# A helical minibinder against CbiX

The target was CbiX, a cobalamin biosynthesis protein from Clostridia, possibly represented here by a single domain. Its site combined charged and nonpolar helical surfaces with neighbouring loops.

Target sequence: MKEGVILLGHGSRREEANEEIRSMAKMVQEADKEGLYEVAFLSFGTPHLADAAEVLIEKGCEKIVVVPMFLVTGNHINRDIPSRLLLQKTTYPNINFVLAKHFGAHPGIISIVQERIKEASTLI

Starting binder, 83 residues: NEELEEIMEMIENMFAEFLASLERGSPKKYESLFKIFMNFVYELLKEEGLEAGLSDEEVEEAFQKLKKYYSKEVDKFIAKLRQ

In silico complex, binder last:
Amino acid sequence: MKEGVILLGHGSRREEANEEIRSMAKMVQEADKEGLYEVAFLSFGTPHLADAAEVLIEKGCEKIVVVPMFLVTGNHINRDIPSRLLLQKTTYPNINFVLAKHFGAHPGIISIVQERIKEASTLI
Amino acid sequence: NEELEEIMEMIENMFAEFLASLERGSPKKYESLFKIFMNFVYELLKEEGLEAGLSDEEVEEAFQKLKKYYSKEVDKFIAKLRQ
Repeated sequence: MKEGVILLGHGSRREEANEEIRSMAKMVQEADKEGLYEVAFLSFGTPHLADAAEVLIEKGCEKIVVVPMFLVTGNHINRDIPSRLLLQKTTYPNINFVLAKHFGAHPGIISIVQERIKEASTLI
Repeated sequence: NEELEEIMEMIENMFAEFLASLERGSPKKYESLFKIFMNFVYELLKEEGLEAGLSDEEVEEAFQKLKKYYSKEVDKFIAKLRQ
């Protein structure tokens, strides 16, 4: 089963925030050069989920894993993303859409926190 | 009211995704896709609207008004696709 991944950001009117998501997606792609990765945004940014899904389907994917690029849970995880995946499943009933867990309280996140504490400098 | 503005922004963002899905997928499925969109609008209004102080009657009235509005917007979009 050919698998694609959508790295799904919230999206922001501040394009700098969207570029951070795109930079993360580039790092993910570089770490797995054979993988099929697309970025998408829920709001304020392109591509939309539907656009990213179409790209992966055109590349022959039969399974699409959506990874929410979110630190913590909330209405986007519990309401918004599932509703958008229902739109996609309705559009492409033969595609297996899977919602991965958001980041949450993952040990990798704790390592980042510790690193940022060590890097912190005098703010004022 | 700032909270109602946020509700409307969430609705508009979901509508943009609905339009993208309609354009990319199958226009023949527009009724199914529109039902999914309107169910989202209803759940959002019920949860966030009641929390923002709307009555049950105000939620229902807002829902019907939005359904009428977005039905017309979908008709315009489909007509534009046929051009």

The binder's first helix reached from target R13 and S43, across R84, to D51 and E54. Its second ran along the target helix bearing R79, S83, L87 and T90. All structures were predicted, and the outcomes were computed from their interfaces rather than measured.

Each trial was compared with the working design, the best so far. Substitutions always refer to the binder.

## Trial 1: N13R, F18H and E47D

With N13R, F18H and E47D, the binder was predicted to bind far worse. No reliable complex emerged. In the first helix, N13 had hydrogen-bonded to target S43, and F18 had grazed target L87; in the second, E47 had paired with target R79. Bulkier arginine or shorter aspartate may have disrupted these polar contacts.

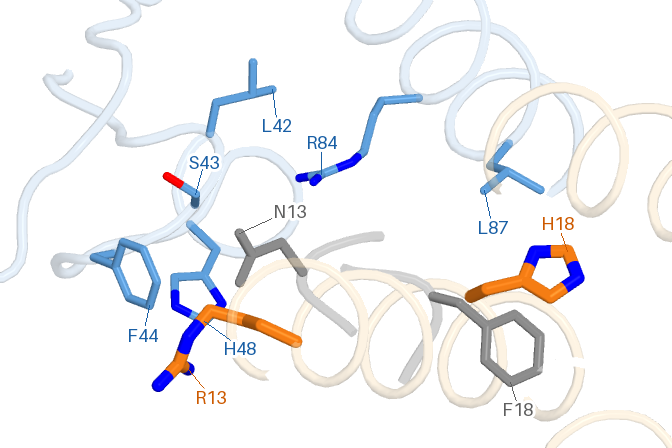
N13R and F18H near target S43, H48 and L87, with old side chains gray, new ones orange and target residues blue. These views use one predicted model apiece and draw its polar contacts as dashes; the discussion ignores those that don't recur across predictions.

## Trial 2: M14D, G25H and I36L

The computed verdict on M14D, G25H and I36L was much weaker binding, without a dependable pose. M14 had packed against target S83, R84 and L87, and I36 against target L86, L87 and T90. Loop residue G25 had scarcely reached the target. Placing a charge beside leucine was one plausible cost.

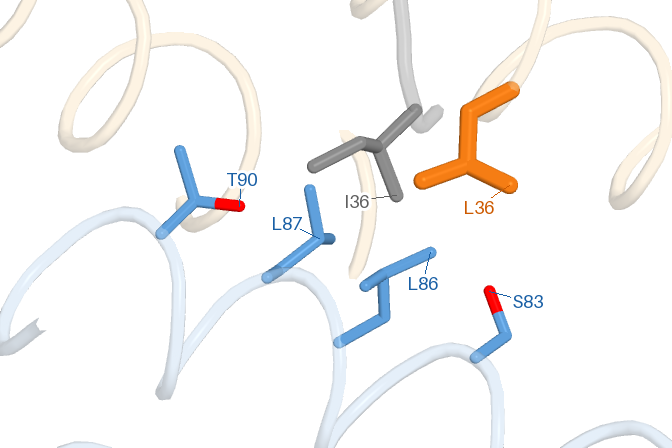
I36L beside target S83, L86, L87 and T90.

## Trial 3: E9S, M14L and E47Q

The E9S, M14L and E47Q variant showed sharply reduced predicted binding. Its placement was uncertain. Serine and glutamine removed the charges that had paired with target R13 and R79, while leucine introduced branching beside target R84. Their separate effects were unresolved.

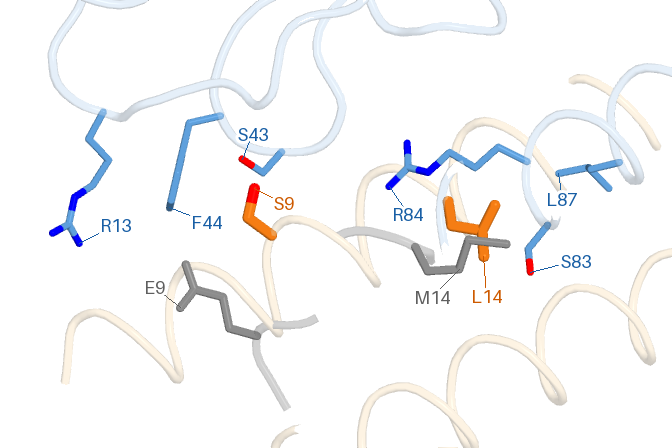
M14L and E9S near target R13, F44, R84 and L87.

## Trial 4: M14G and R24Y

M14G with R24Y was a predicted step back from the working design. Glycine surrendered nearly all of methionine's packing. R24, late in the first helix, had formed salt bridges with target D51 and E54; tyrosine hydrogen-bonded to D51 and packed against target E54 and Y92. Target R13 also switched partners, from binder E9 to E5.

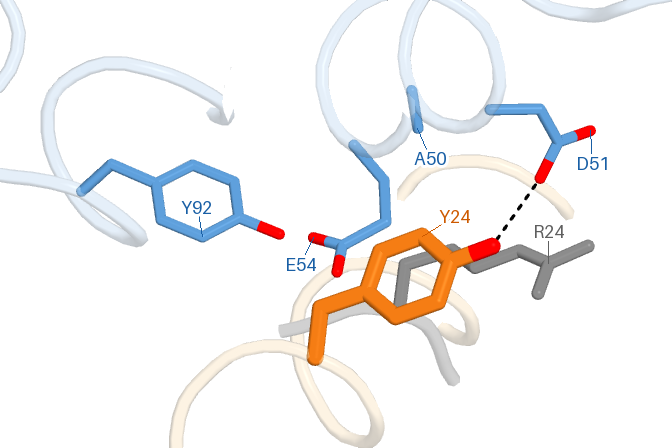
R24Y among target A50, D51, E54 and Y92.

## Trial 5: A20Y, R24Y and S32L

Given A20Y, R24Y and S32L, the binder was expected to bind worse. Y20 packed against and hydrogen-bonded to target H48, while L32 turned a glancing contact with target T90 into packing. Y24 again traded salt bridges for a hydrogen bond to target D51. The added contacts did not explain the decline.

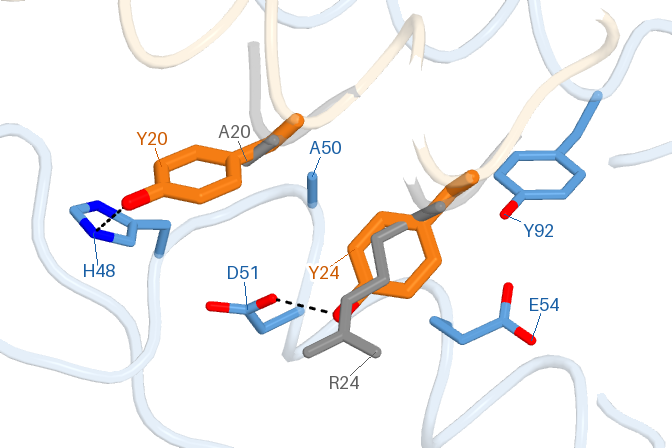
R24Y and A20Y near target H48, D51 and E54.

## Trial 6: L33W and F40N

For L33W and F40N, the modelled verdict was far poorer binding. Neither new side chain could be placed with confidence. On the second helix, L33 had rested against target L87 and T90, and F40 across target R79, D80 and S83. Tryptophan may have crowded the former patch, while asparagine lacked the ring that had covered the latter.

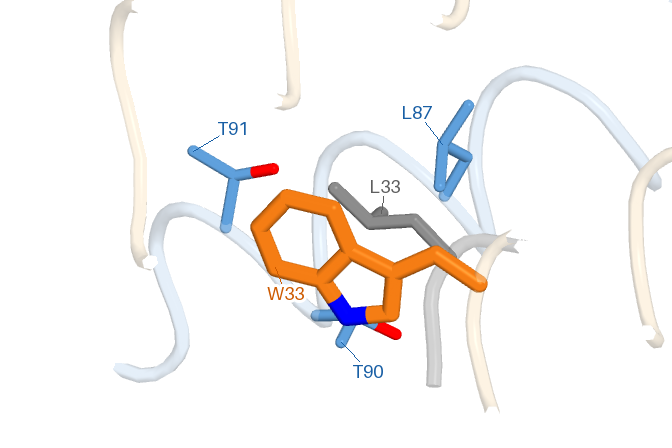
L33W beside target L87, T90 and T91.

## Trial 7: E9Y, A16S and F40I

The variant with E9Y, A16S and F40I showed lower predicted affinity. Y9 packed against target S43 and F44 but lost the salt bridge to target R13. S16 made no lasting contact where alanine had brushed target H48. I40 retained only target S83, suggesting that a branched hydrocarbon could not cover what a flat ring had.

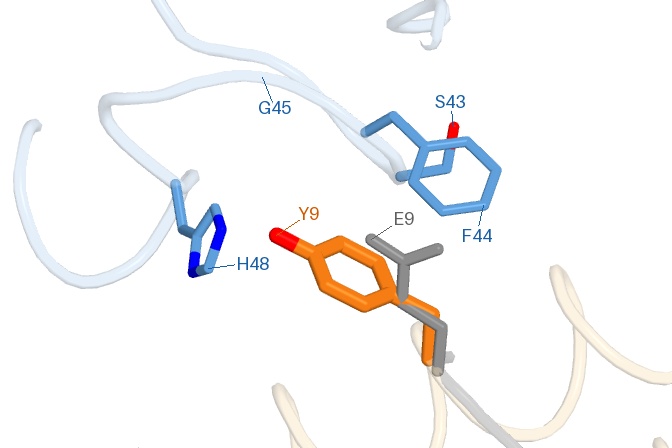
E9Y near target S43, F44 and H48, with the old binder laid onto the new pose.

## Trial 8: F18M, S21D and E47F

F18M, S21D and E47F left predicted binding about level with the working design. M18 packed more fully against target L87, and D21 preserved serine's hydrogen bond to target Q88. F47 lay against target R79 instead of pairing with its charge, so that salt bridge appeared dispensable here. The substitutions were not retained.

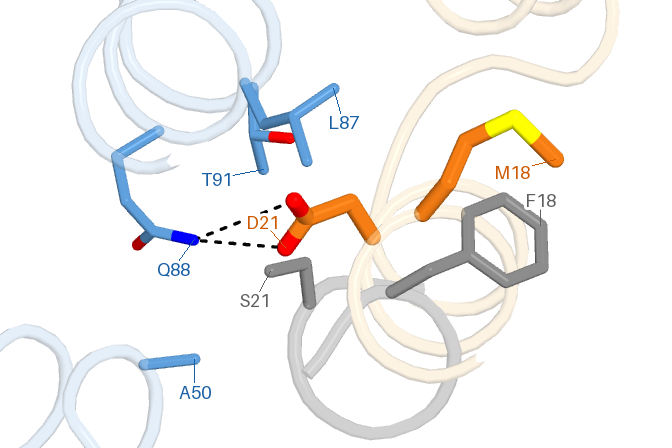
S21D and F18M near target L87, Q88 and T91.

## Trial 9: M10Y, M14S and F40N

With M10Y, M14S and F40N, the binder was expected to bind much worse. No trustworthy arrangement was found. M10, on the first helix, had only skimmed target R79 and D80. Tyrosine added bulk there, while smaller polar residues replaced both side chains packing on target S83, probably eroding the central contact.

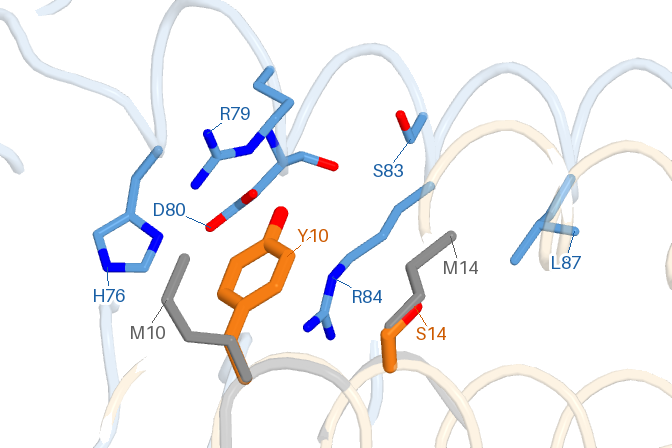
M10Y and M14S near target R79, D80 and S83, with the variant laid onto the earlier design's pose.

## Trial 10: M14L and A16G

The predicted verdict on M14L and A16G was a steep loss of binding, with the pose left uncertain. Branched leucine may have fitted poorly where flexible methionine had lain against target R84 and L87. Alternatively, although A16 had hardly contacted target H48, glycine could have destabilized the first helix.

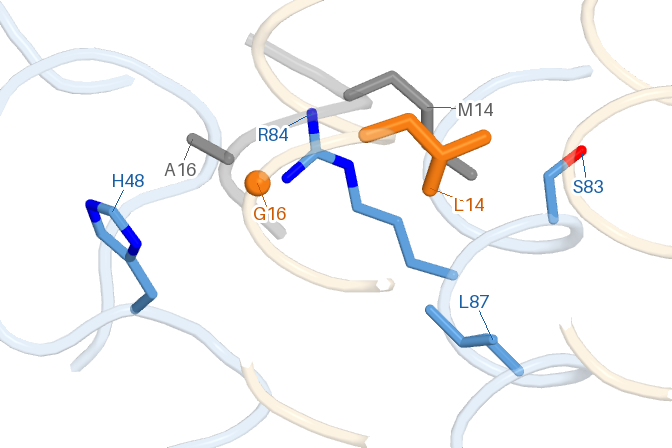
M14L and A16G near target H48, R84 and L87.

## Trial 11: F40A and E48F

The F40A and E48F variant showed greatly reduced computed binding. It had no convincing pose. Both original residues had engaged target R79, F40 by packing and E48 through a salt bridge. A methyl group and an uncharged ring were unlikely to reproduce those respective contacts.

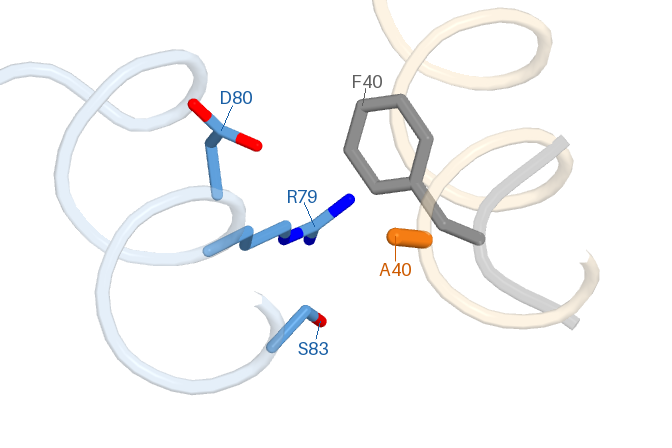
F40A opposite target R79, D80 and S83.

## Trial 12: E9Q, R24Y and L44V

E9Q, R24Y and L44V improved on the working design in predicted binding, and all were carried forward. Q9 packed against target S43 and F44, while binder E5 took over the salt bridge to target R13. V44, on the second helix, packed against target R79, which leucine had only grazed. Y24 left target D51 and E54 for T91. Since R24Y had also appeared in poorer variants, its value probably depended on its companions.

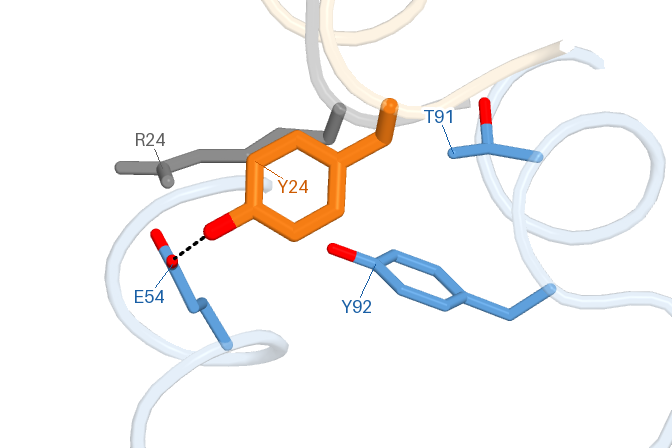
R24Y near target E54, T91 and Y92, with the old binder laid onto the new pose.

## Trial 13: E5M, N13R and E17V

Once E5M, N13R and E17V were introduced, the binder was predicted to bind far worse. The complex could not be modelled reliably. E5 had paired with target R13, and N13 had hydrogen-bonded to the backbone of target L42 and S43. E17, midway along the first helix, had bound target R84 and the backbone of target A50. Methionine and valine side chains could supply none of this polar bonding.

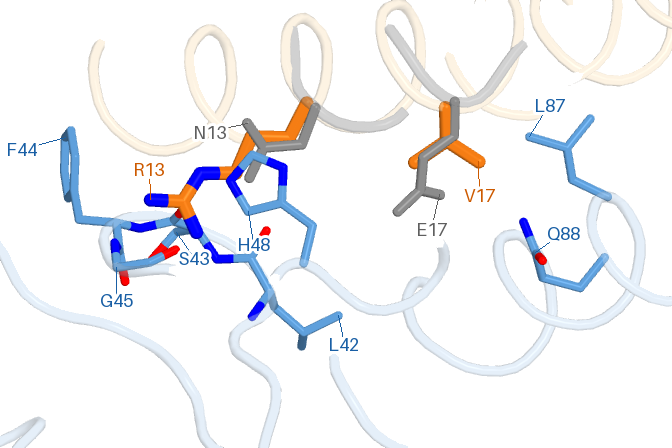
N13R and E17V near target S43, H48 and L87, with the variant laid onto the earlier design's pose.

## Trial 14: M10D and S21T

For M10D and S21T, the computed verdict was much stronger binding, and this variant became the working design. M10 had by then packed against target L42, S43, H76 and D80. Aspartate instead formed a salt bridge with target R79, despite the nearby negative charge of target D80.

S21 had been hydrogen-bonding to target T91; threonine bonded to target Q88 and, with its extra methyl group, packed against target L87. Binder Q9 also gained a hydrogen bond to target R13 as E5 lost its salt bridge. The benefit may have arisen from either substitution or from the wider rearrangement.

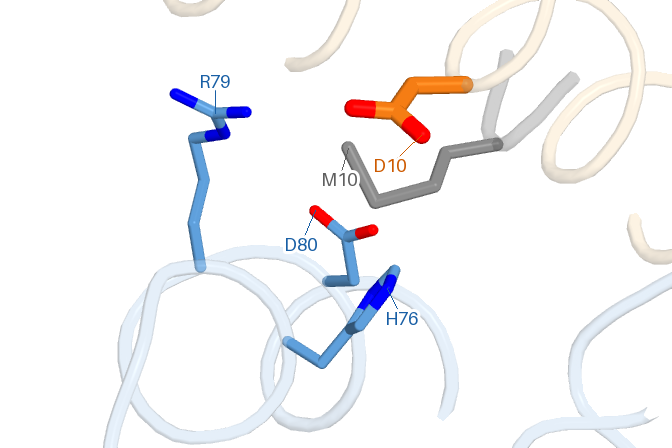
M10D near target H76, R79 and D80, with the old binder laid onto the new pose.

## Trial 15: Y24H and F40W

The Y24H and F40W variant showed roughly unchanged predicted binding and was set aside. Y24 had returned to target A50, D51 and E54, and histidine reproduced that packing and the hydrogen bond to D51. W40 added a hydrogen bond to target D80, but target R79 lost both the ring's packing and its salt bridge with binder D10. Gains and losses may have balanced.

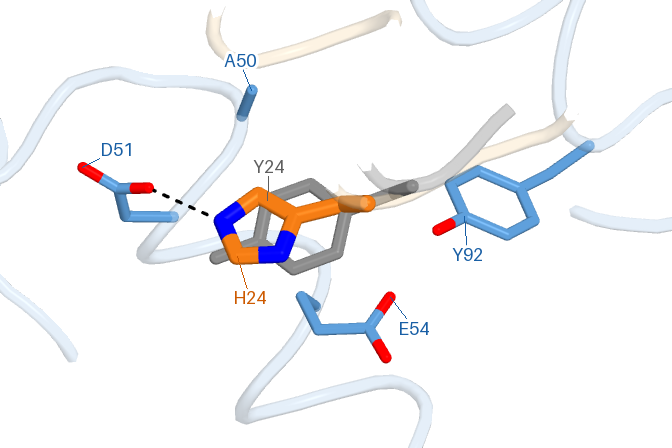
Y24H among target A50, D51, E54 and Y92.

## Trial 16: T21W, F40K and E48Y

T21W, F40K and E48Y fell far below the working design in predicted binding. No credible pose remained. Tryptophan may have overfilled threonine's place beside target L87 and Q88. Lysine brought a positive charge towards target R79, while tyrosine displaced the glutamate that had bound target N75 and R79, so repulsion was also plausible.

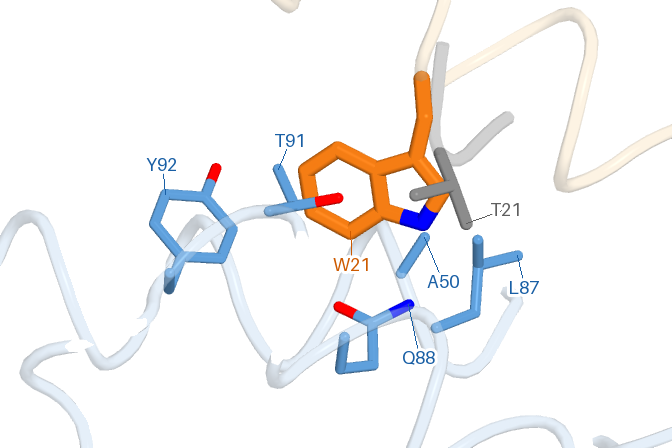
T21W near target L87, Q88, T91 and Y92.

## Trial 17: M14G and F40Y

With M14G and F40Y, the binder was expected to bind about equally well, and neither was adopted. G14 gave up packing against target D80, S83 and R84, and binder E17 lost its salt bridge to R84. Y40 no longer packed on target R79 but hydrogen-bonded to D80, perhaps compensating. Methionine was thus apparently not essential in this setting.

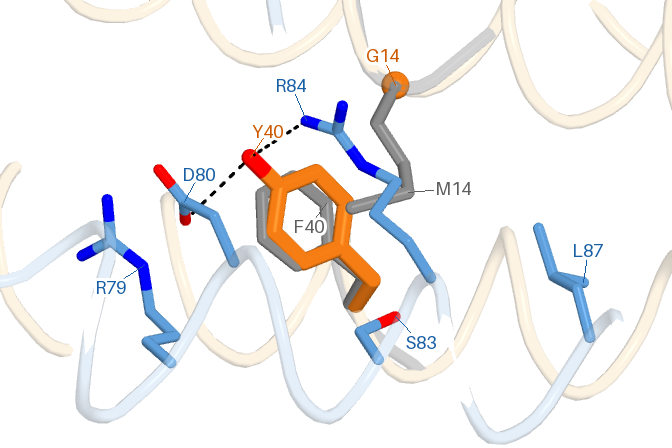
F40Y and M14G near target R79, D80, S83 and R84.

## The resulting design

The best design came from trial 14 and carried E9Q, M10D, S21T, R24Y and L44V. Its interface was modelled with confidence, and its predicted binding was far better than that of the starting binder.

Final sequence: NEELEEIMQDIENMFAEFLATLEYGSPKKYESLFKIFMNFVYEVLKEEGLEAGLSDEEVEEAFQKLKKYYSKEVDKFIAKLRQ

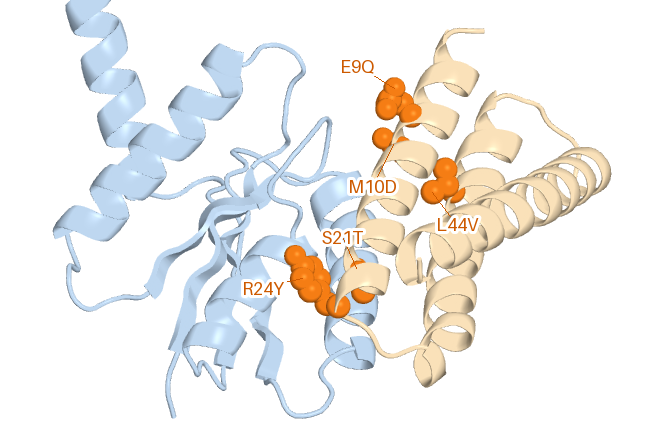
The whole final complex, with the target pale blue, the binder pale orange and side chains differing from the start as orange spheres.

## What the target wanted from a binder

Because substitutions came in groups, these preferences remained inferences. The predictions most consistently favored an aromatic ring at binder position 40, over target D80 and S83. Phenylalanine, tyrosine and tryptophan were accommodated, whereas every non-aromatic replacement accompanied a decline. Binder L33 and I36 supplied aliphatic packing against target L87 and T90.

Around target R79, the favored design placed acids at binder positions 10, 47 and 48, with valine at 44, although position 47 also tolerated phenylalanine. Along the first helix, it used polar Q9 and N13 against the target's loops, and acidic E17 against target R84 and the nearby backbone. A small hydrogen-bonding residue suited binder position 21, facing target Q88, and tyrosine or histidine suited position 24, facing target D51. Methionine was the safest choice at binder position 14, where glycine was tolerated in only one setting.

Besides losing the ring at 40, the binder changes to avoid were arginine at 13, tryptophan at 21 or 33, aromatics at 48, and leucine, serine or aspartate at 14. Each appeared only in variants predicted to bind far worse, though none was tested alone.